# Design review: a minibinder against cytidine deaminase

The target was a bacterial cytidine deaminase, an enzyme that converts cytidine to uridine. The site was formed mostly by loops, with a mixture of aromatic, small and charged side chains.

Target sequence: MDGNTGGTALTQKHRELIEAARAATAQAYARYSGFRVGAALLSEQGNVYTGCNVENVSYPVGVCAERNAIGAAVRAEGPGLRVAAVAVVAFNRRDEPSACSPCGECRQAIREFSGSAEVIYMGREGDMTVRTIAELLPDAFGSG

Starting binder, a helical design of 74 residues: SREEIEYELYQIEKMYDDFYYYYENGEPSPPFFEEFGSFFRQIAFSGGFTKEDLEDFLKFKEEEMRELRRLLRQ

The two are predicted to dock like this:
Amino acid sequence: MDGNTGGTALTQKHRELIEAARAATAQAYARYSGFRVGAALLSEQGNVYTGCNVENVSYPVGVCAERNAIGAAVRAEGPGLRVAAVAVVAFNRRDEPSACSPCGECRQAIREFSGSAEVIYMGREGDMTVRTIAELLPDAFGSG
Amino acid sequence: SREEIEYELYQIEKMYDDFYYYYENGEPSPPFFEEFGSFFRQIAFSGGFTKEDLEDFLKFKEEEMRELRRLLRQ
Repeated sequence: MDGNTGGTALTQKHRELIEAARAATAQAYARYSGFRVGAALLSEQGNVYTGCNVENVSYPVGVCAERNAIGAAVRAEGPGLRVAAVAVVAFNRRDEPSACSPCGECRQAIREFSGSAEVIYMGREGDMTVRTIAELLPDAFGSG
Repeated sequence: SREEIEYELYQIEKMYDDFYYYYENGEPSPPFFEEFGSFFRQIAFSGGFTKEDLEDFLKFKEEEMRELRRLLRQ
């Protein structure tokens, strides 16, 4: 299973998180784009929370799957939430898996709750990739 | 209600025009980028929104606008 990924091989916990994210896509409100995105967040306490995208005809009002998963996690664990991992999966309007990584806003949202969280997503080659949030949000200027 | 259909039609037309501009020009218009920038960064830059997806999206919106316009003529 974990043969060719760069960096970090997929663990059993990663695979469970991916499946939870995949299951969450079934309930996405993707009326406008047809792209269903699901996310599953593993807290440092070991709990799993999920979210799906909720689109709006005015796109800035929509909420991505990752932020919805964070919202669920904060509601359950409170402001002391720390995030161990987030998996993201997406399917296009034809129900084919789509490459999808968190956007900059969602990367920042994840970073708020951990500087070392793992992010699991489908890369351009169609395989699941694991990166840390630090790798996805490298400092550009003035950072230590 | 009729007002709800009119509101939705207006929003779908705006969405269609923005994506059509992107389709024709290979880059988003300034208002489109301001409104849909996160979609671009999450899906399109990841390679998950192909030209086939964009063409399918435009066709889908054309069909939606056609149906909404039909309802308004009732």

All structures and binding outcomes here were computed, not measured. Each step mutated the baseline, meaning the best design so far, and was compared with it. Mutated positions always belong to the binder.

## Helix 1 and the target's R31 and Y32

Step 1 changed E to G at position 8 and R to K at position 41. E8 had formed a salt bridge with target R31, while R41 had only grazed target C103 and E105. The predicted effect on binding was unfavorable, and the binder could no longer be placed reliably. Glycine removes the charge and tends to loosen a helix, making it the likelier cause.

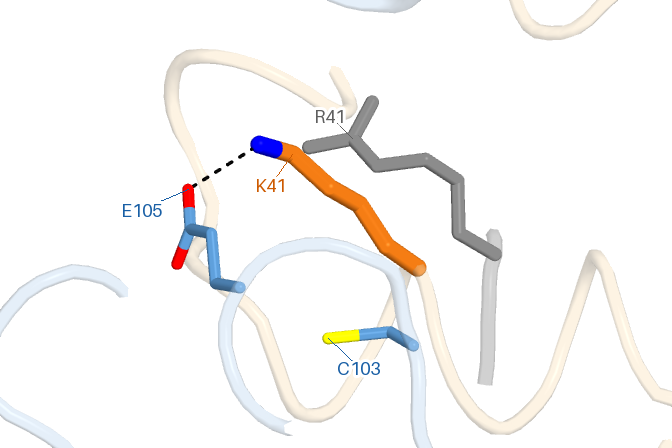
R to K at position 41 near target C103 and E105, with the old side chain gray, the new one orange and target residues blue. Dashes in these pictures mark polar contacts in a single prediction; some don't hold up in repeat predictions, and the text doesn't count them.

Step 2 changed M to P at position 15 and E to D at position 64. M15 had rested against target Y32 and Y59, and E64 had brushed target R31. As a result of the pair, predicted affinity was lost. No dependable pose emerged, plausibly because proline interrupts the backbone hydrogen bonding of helix 1.

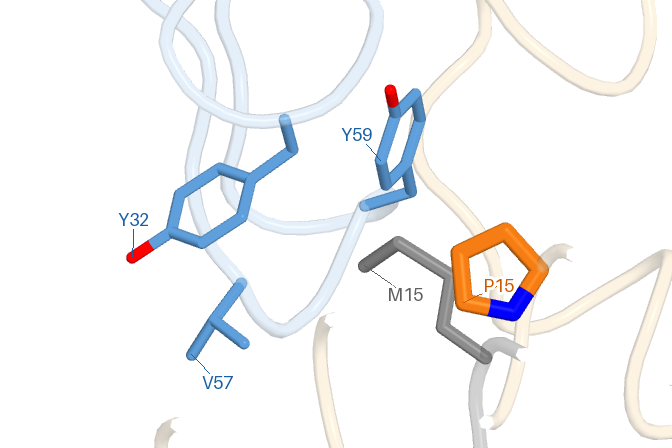
M to P at position 15, laid onto the earlier pose, with target Y32, V57 and Y59.

## Helix 3 and the central loops

Step 3 changed S to P at position 38, F to I at 39 and F to Y at 40. S38 had grazed target C103 and E105, F39 had leaned on target S33, and F40 had lacked a steady partner. With these mutations, binding was predicted to be comparable. I39 settled among target N53, E55, G62, V63 and C64, while Y40 met target S33 and Y59 and hydrogen-bonded to E55. The proline, still making only light contact, may have offset any benefit.

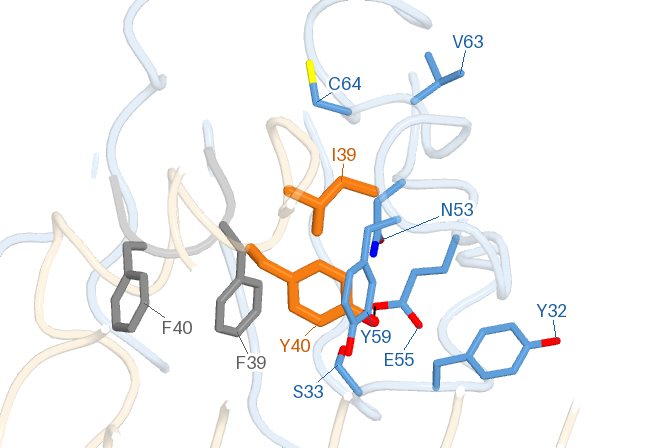
F to I at position 39 and F to Y at 40, with the old binder laid onto the new pose, near target S33, E55, Y59 and V63.

Step 4 changed Q to N at position 42, S to K at 46 and F to M at 49. Q42 had hydrogen-bonded to target E66 and S46 to target S101, while F49 had covered target F35. The computed effect on binding was neutral. Those hydrogen bonds disappeared, but M49 kept the F35 contact. A new bond from binder S38 to target E105, and contact between binder F39 and target V37, may have compensated.

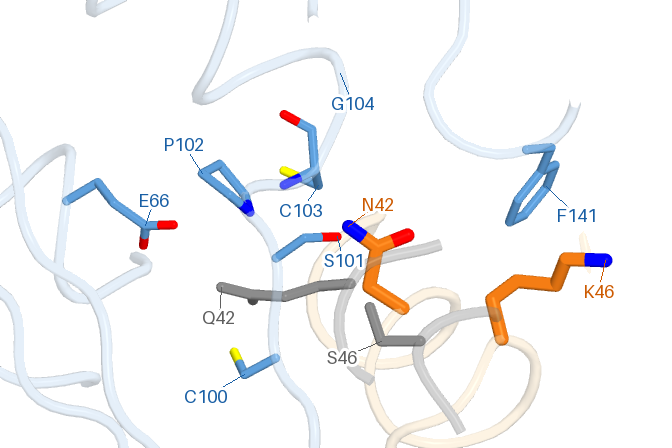
Q to N at position 42 and S to K at 46, with target E66, C100, S101 and C103.

## The flanks of the interface

Step 5 changed E to K at position 52 and F to Y at 60, whose old side chains had lain against target R94 and R93, respectively. Predicted affinity was neither gained nor lost. Both contacts persisted, although K52 put a like charge beside R94 and binder D56 lost its salt bridge to R93. Exposure to water may soften charge effects here.

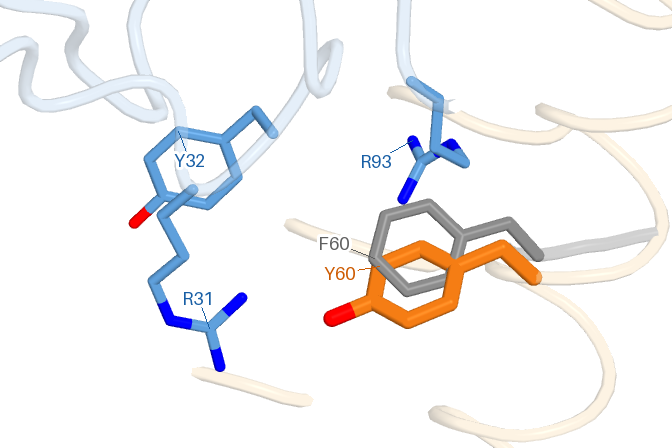
F to Y at position 60, with target R31, Y32 and R93.

Step 6 changed I to K at position 12 and F to L at 49. I12 had contacted target Y32, and F49 target F35. Binding was expected to be much the same. K12 found no stable partner, whereas L49 stayed on F35, suggesting that this contact accepts several hydrophobic shapes. Binder S46 and K61 lost hydrogen bonds to the target backbone, while Q42 gained a backbone bond to target S101.

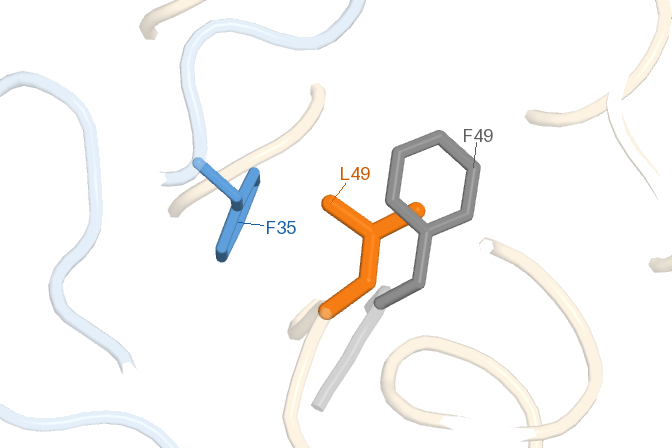
F to L at position 49, beside target F35.

Step 7 changed F to M at position 36 and E to R at 52. F36 had pressed against target Y59, and E52 against target R94. The predicted effect was favorable, and this variant became the baseline. M36 only skimmed Y59, which now met binder D18 and F32, so removing the ring may have made room for them. R52 lay along R94 despite the like charge, and binder D53 and D56 lost their salt bridges. Neither mutation could be credited alone.

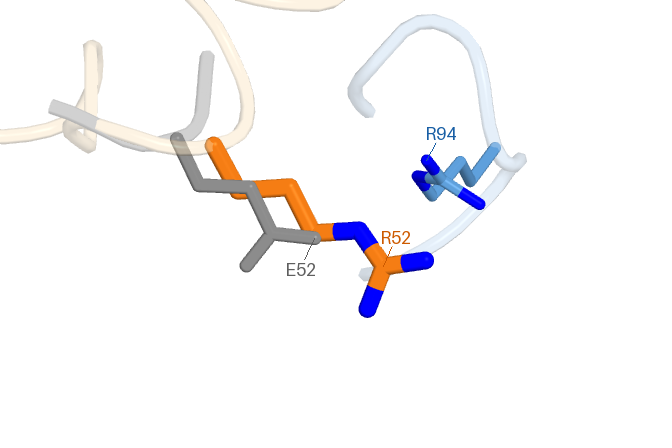
E to R at position 52, beside target R94.

Step 8 changed F to N at position 45 and E to D at 64. In this baseline F45 had no steady contact, while E64 formed a salt bridge with target R31. The pair brought neither gain nor loss in modelled affinity. N45 remained unengaged and the shorter D64 scarcely reached R31. That bridge thus seemed dispensable, which also pointed to the proline as the problem in step 2.

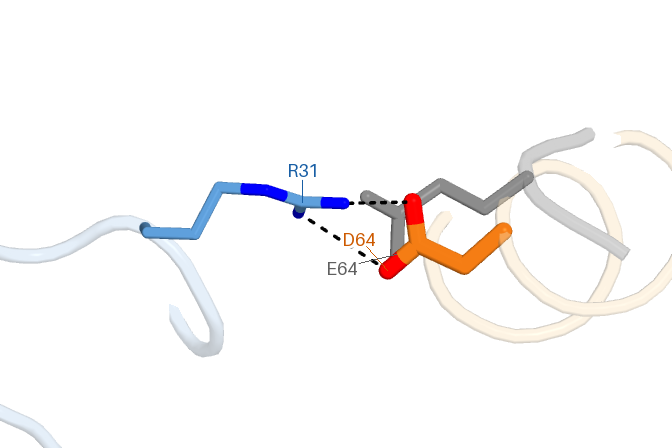
E to D at position 64, beside target R31.

## Helices 3 and 4

Step 9 changed F to I at position 39, G to A at 48 and D to N at 53. F39 had contacted target F35, V37, N53 and E55. G48 had grazed target F35, and D53 had rested on that ring while hydrogen-bonding to target N92. Binding was predicted to be better, and all three mutations were carried forward. I39 occupied the same patch as in step 3, A48 met F35, and binder N53 kept the aspartate's contacts. Closer hydrophobic fit may have helped, though the individual contributions were unresolved.

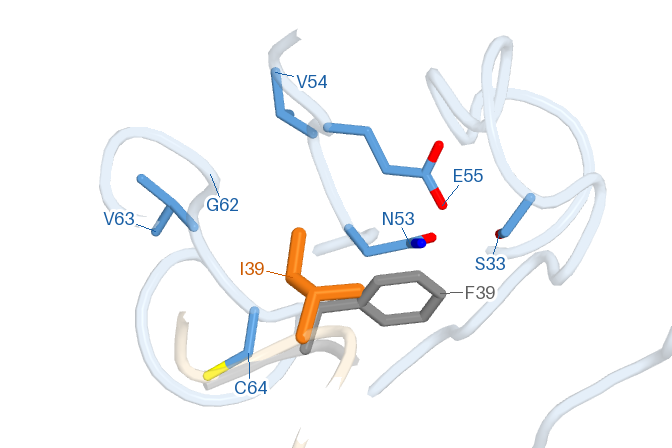
F to I at position 39, among target N53, E55, G62, V63 and C64.

Step 10 changed S to H at position 38, R to E at 52 and F to W at 60. S38 had lightly touched the target around C64 and C103, R52 had formed a salt bridge with target E96, and F60 had lain against target R93. The computed effect was unfavorable. H38 added hydrogen bonds to the backbone of target G62 and C64, and W60 kept R93, but E52 lost the bridge. That loss, or the broken bond between binder D18 and target Y59, may have outweighed the additions.

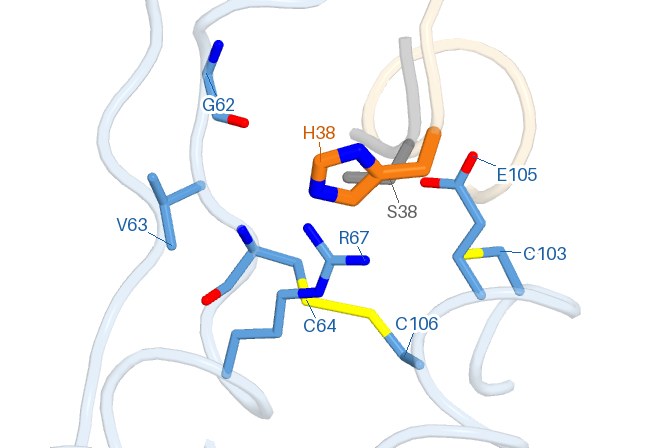
S to H at position 38, with target G62, C64, C103 and E105.

## Helices 1 and 4 along the target's R31 loop

Step 11 changed Y to R at position 7 and F to Y at 57. Y7 had brushed target V57, and F57 had sat against target Y32 and S33. As a result, predicted affinity fell. R7 made no lasting contact, Y57 retained only S33, and binder K61 also stopped packing against Y32. The added hydroxyl may have fitted poorly, although the arginine could have contributed.

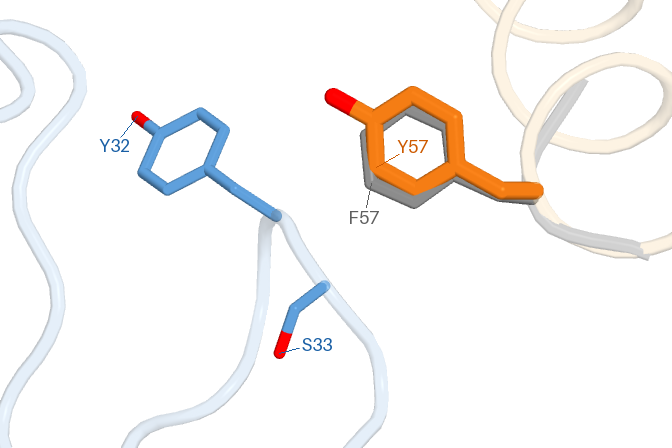
F to Y at position 57, beside target Y32 and S33.

Step 12 changed E to R at position 8 and F to Q at 19. E8 had paired with target R31, and F19 had just reached target Y59. Binding was expected to be far poorer, with no well-defined pose. Replacing an attraction to R31 with a repulsion was a plausible cause.

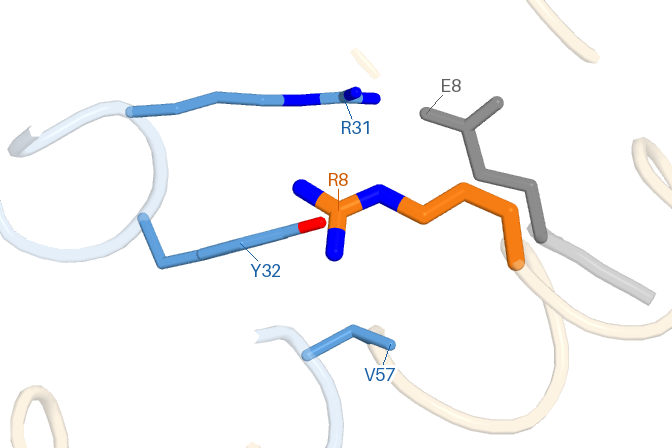
E to R at position 8, laid onto the earlier pose, with target R31, Y32 and V57.

Step 13 changed E to K at position 8, E to M at 63 and E to L at 64. E8 and E64 had both formed salt bridges with target R31, while E63 had no regular partner. The predicted effect was strongly unfavorable, and the binder's placement was again uncertain. Losing both acidic partners of R31 probably mattered, and step 8 suggested that E8 was the more important.

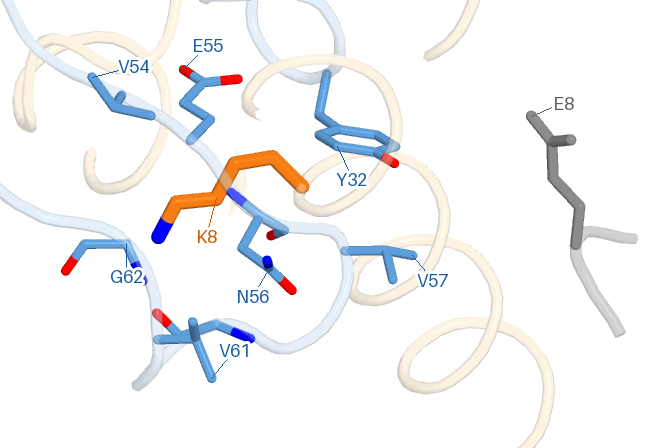
E to K at position 8, laid onto the earlier pose, with target Y32, V57 and Y59.

## Helix 3 and its neighbors

Step 14 changed I to P at position 39 and N to D at 53. I39 had spanned target N53, E55 and G62 through C64, while binder N53 had contacted target F35 and N92. The mutations cost predicted affinity. P39 reached only G62 and V63, whereas D53 preserved the asparagine's contacts. Reduced packing and strain in helix 3 made proline the likelier explanation.

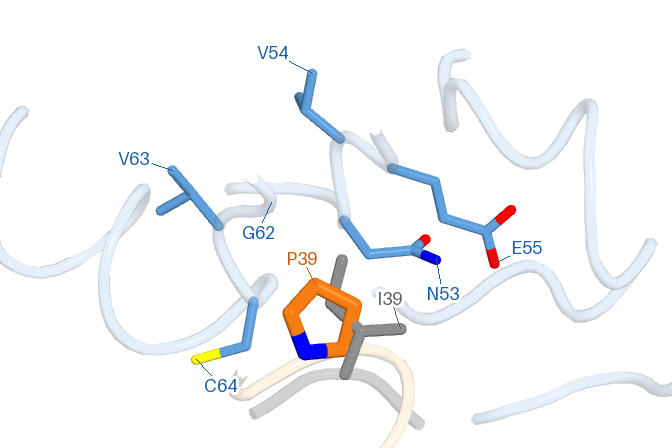
I to P at position 39, among target N53, E55, G62, V63 and C64.

Step 15 changed E to R at position 35 and Q to F at 42. E35 had leaned on target Y59, and Q42 had hydrogen-bonded to target E66 and the S101 backbone. Binding was predicted to be much poorer. R35 hardly touched Y59, while F42 made broad contact with target V37, V88 and C100 through C103. The ring may have buried polar groups without satisfying them, a burden that the small, polar asparagine of step 4 would be less likely to impose. The charge reversal at 35 could also have contributed.

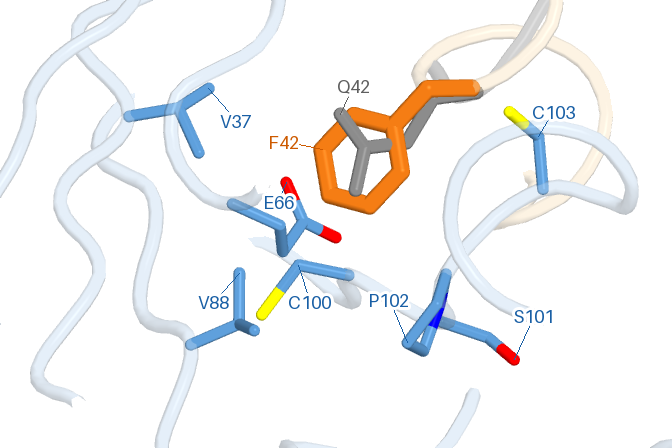
Q to F at position 42, with target V37, E66, V88 and C100 through C103.

Step 16 changed D to E at position 18 and R to E at 52. D18 had hydrogen-bonded to target Y59, and R52 had lain along target R94 while pairing with E96. The modelled effect on binding was strongly unfavorable. E18 kept its bond, but E52 lost E96 and only grazed R94. Nearby, binder F49 left target F35 and binder N53 lost its bond to target N92. Together with step 10, this suggested that arginine helped seat this region.

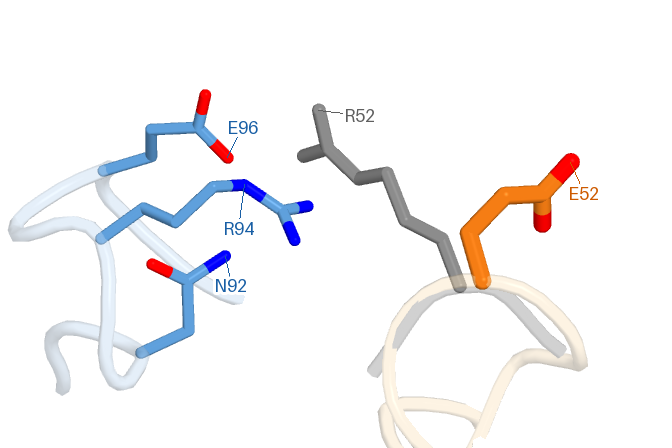
R to E at position 52, with target N92, R94 and E96.

Step 17 changed F to Y at position 40 and F to D at 45. F40 had contacted target S33, E55 and Y59, and the backbone of F45 had hydrogen-bonded to target R124. Predicted affinity was gained, and both mutations entered the baseline. Y40 kept S33 and Y59, D45 only brushed R124, and binder F19 closed onto Y59, while binder F49 left target F35. These contacts did not clearly explain the gain.

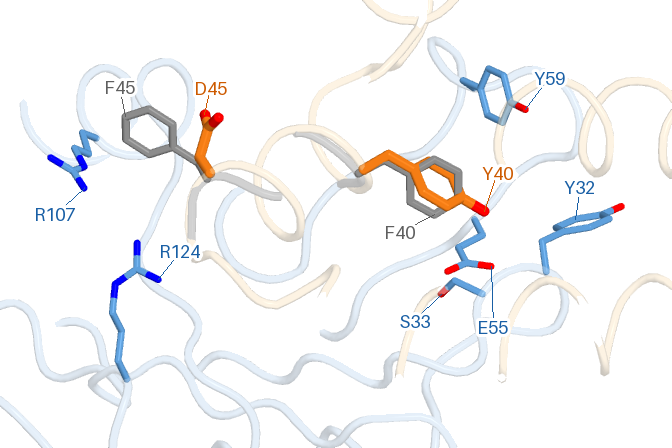
F to Y at position 40 and F to D at 45, with target S33, E55, Y59 and R124.

Step 18 changed I to L at position 43 and M to I at 65. I43 had rested on target F35, and M65 had made no consistent contact. Binding was expected to be better, and both mutations were kept. L43 stayed on F35 and I65 remained unengaged. Binder F49 returned to F35 and binder S46 regained a hydrogen bond to target S101, although binder K61 neared the like-charged target R93. Leucine's different branching may have let its neighbors settle.

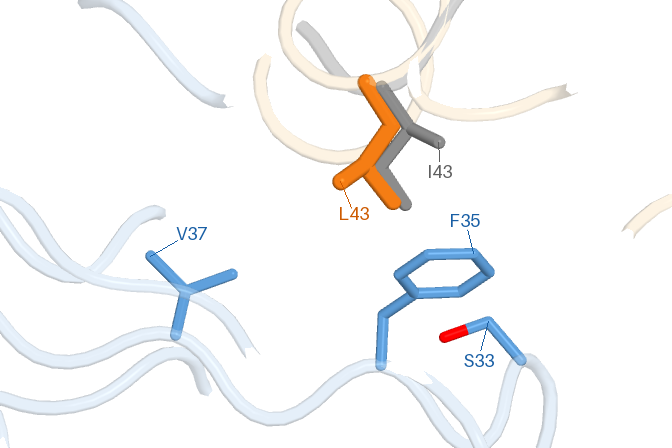
I to L at position 43, with target S33, F35 and V37.

## The whole interface

The design from step 18 was the best overall and was predicted to bind far better than the start. It carried the mutations of steps 7, 9, 17 and 18.

Final sequence: SREEIEYELYQIEKMYDDFYYYYENGEPSPPFFEEMGSIYRQLADSGAFTKRNLEDFLKFKEEEIRELRRLLRQ

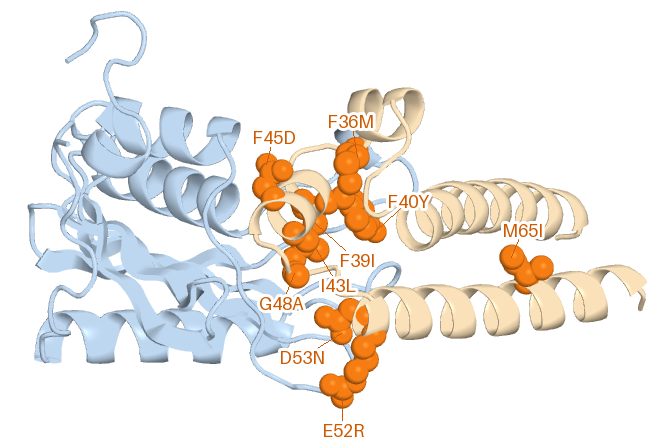
The final complex, with the target pale blue, the binder pale orange and side chains that differ from the start as orange spheres.

## What the target wants from a binder

Because mutations always came in groups, preferences at single positions remain inferences. The predictions most consistently favored glutamate at binder position 8, facing target R31. In helix 3 they favored isoleucine at 39 against the target's G62 to C64 stretch, and a polar side chain at 42, where glutamine bonded to target E66 and S101.

Two target rings organized much of the remaining packing. Y59 was surrounded by binder M15, F19, F32, E35 and Y40, with a hydrogen bond from D18. Target F35 was covered by the hydrophobic binder residues L43, A48 and F49, along with N53. At position 52, arginine was favored over glutamate despite nearby target R94, probably because it could reach target E96. Positions 45 and 49 tolerated more variety.

The predictions argued against glycine or a positive charge at 8, proline at 15 or 39, phenylalanine at 42, and a return to glutamate at 52. They also did not reward extra contacts from larger side chains when existing polar interactions were lost in the same step.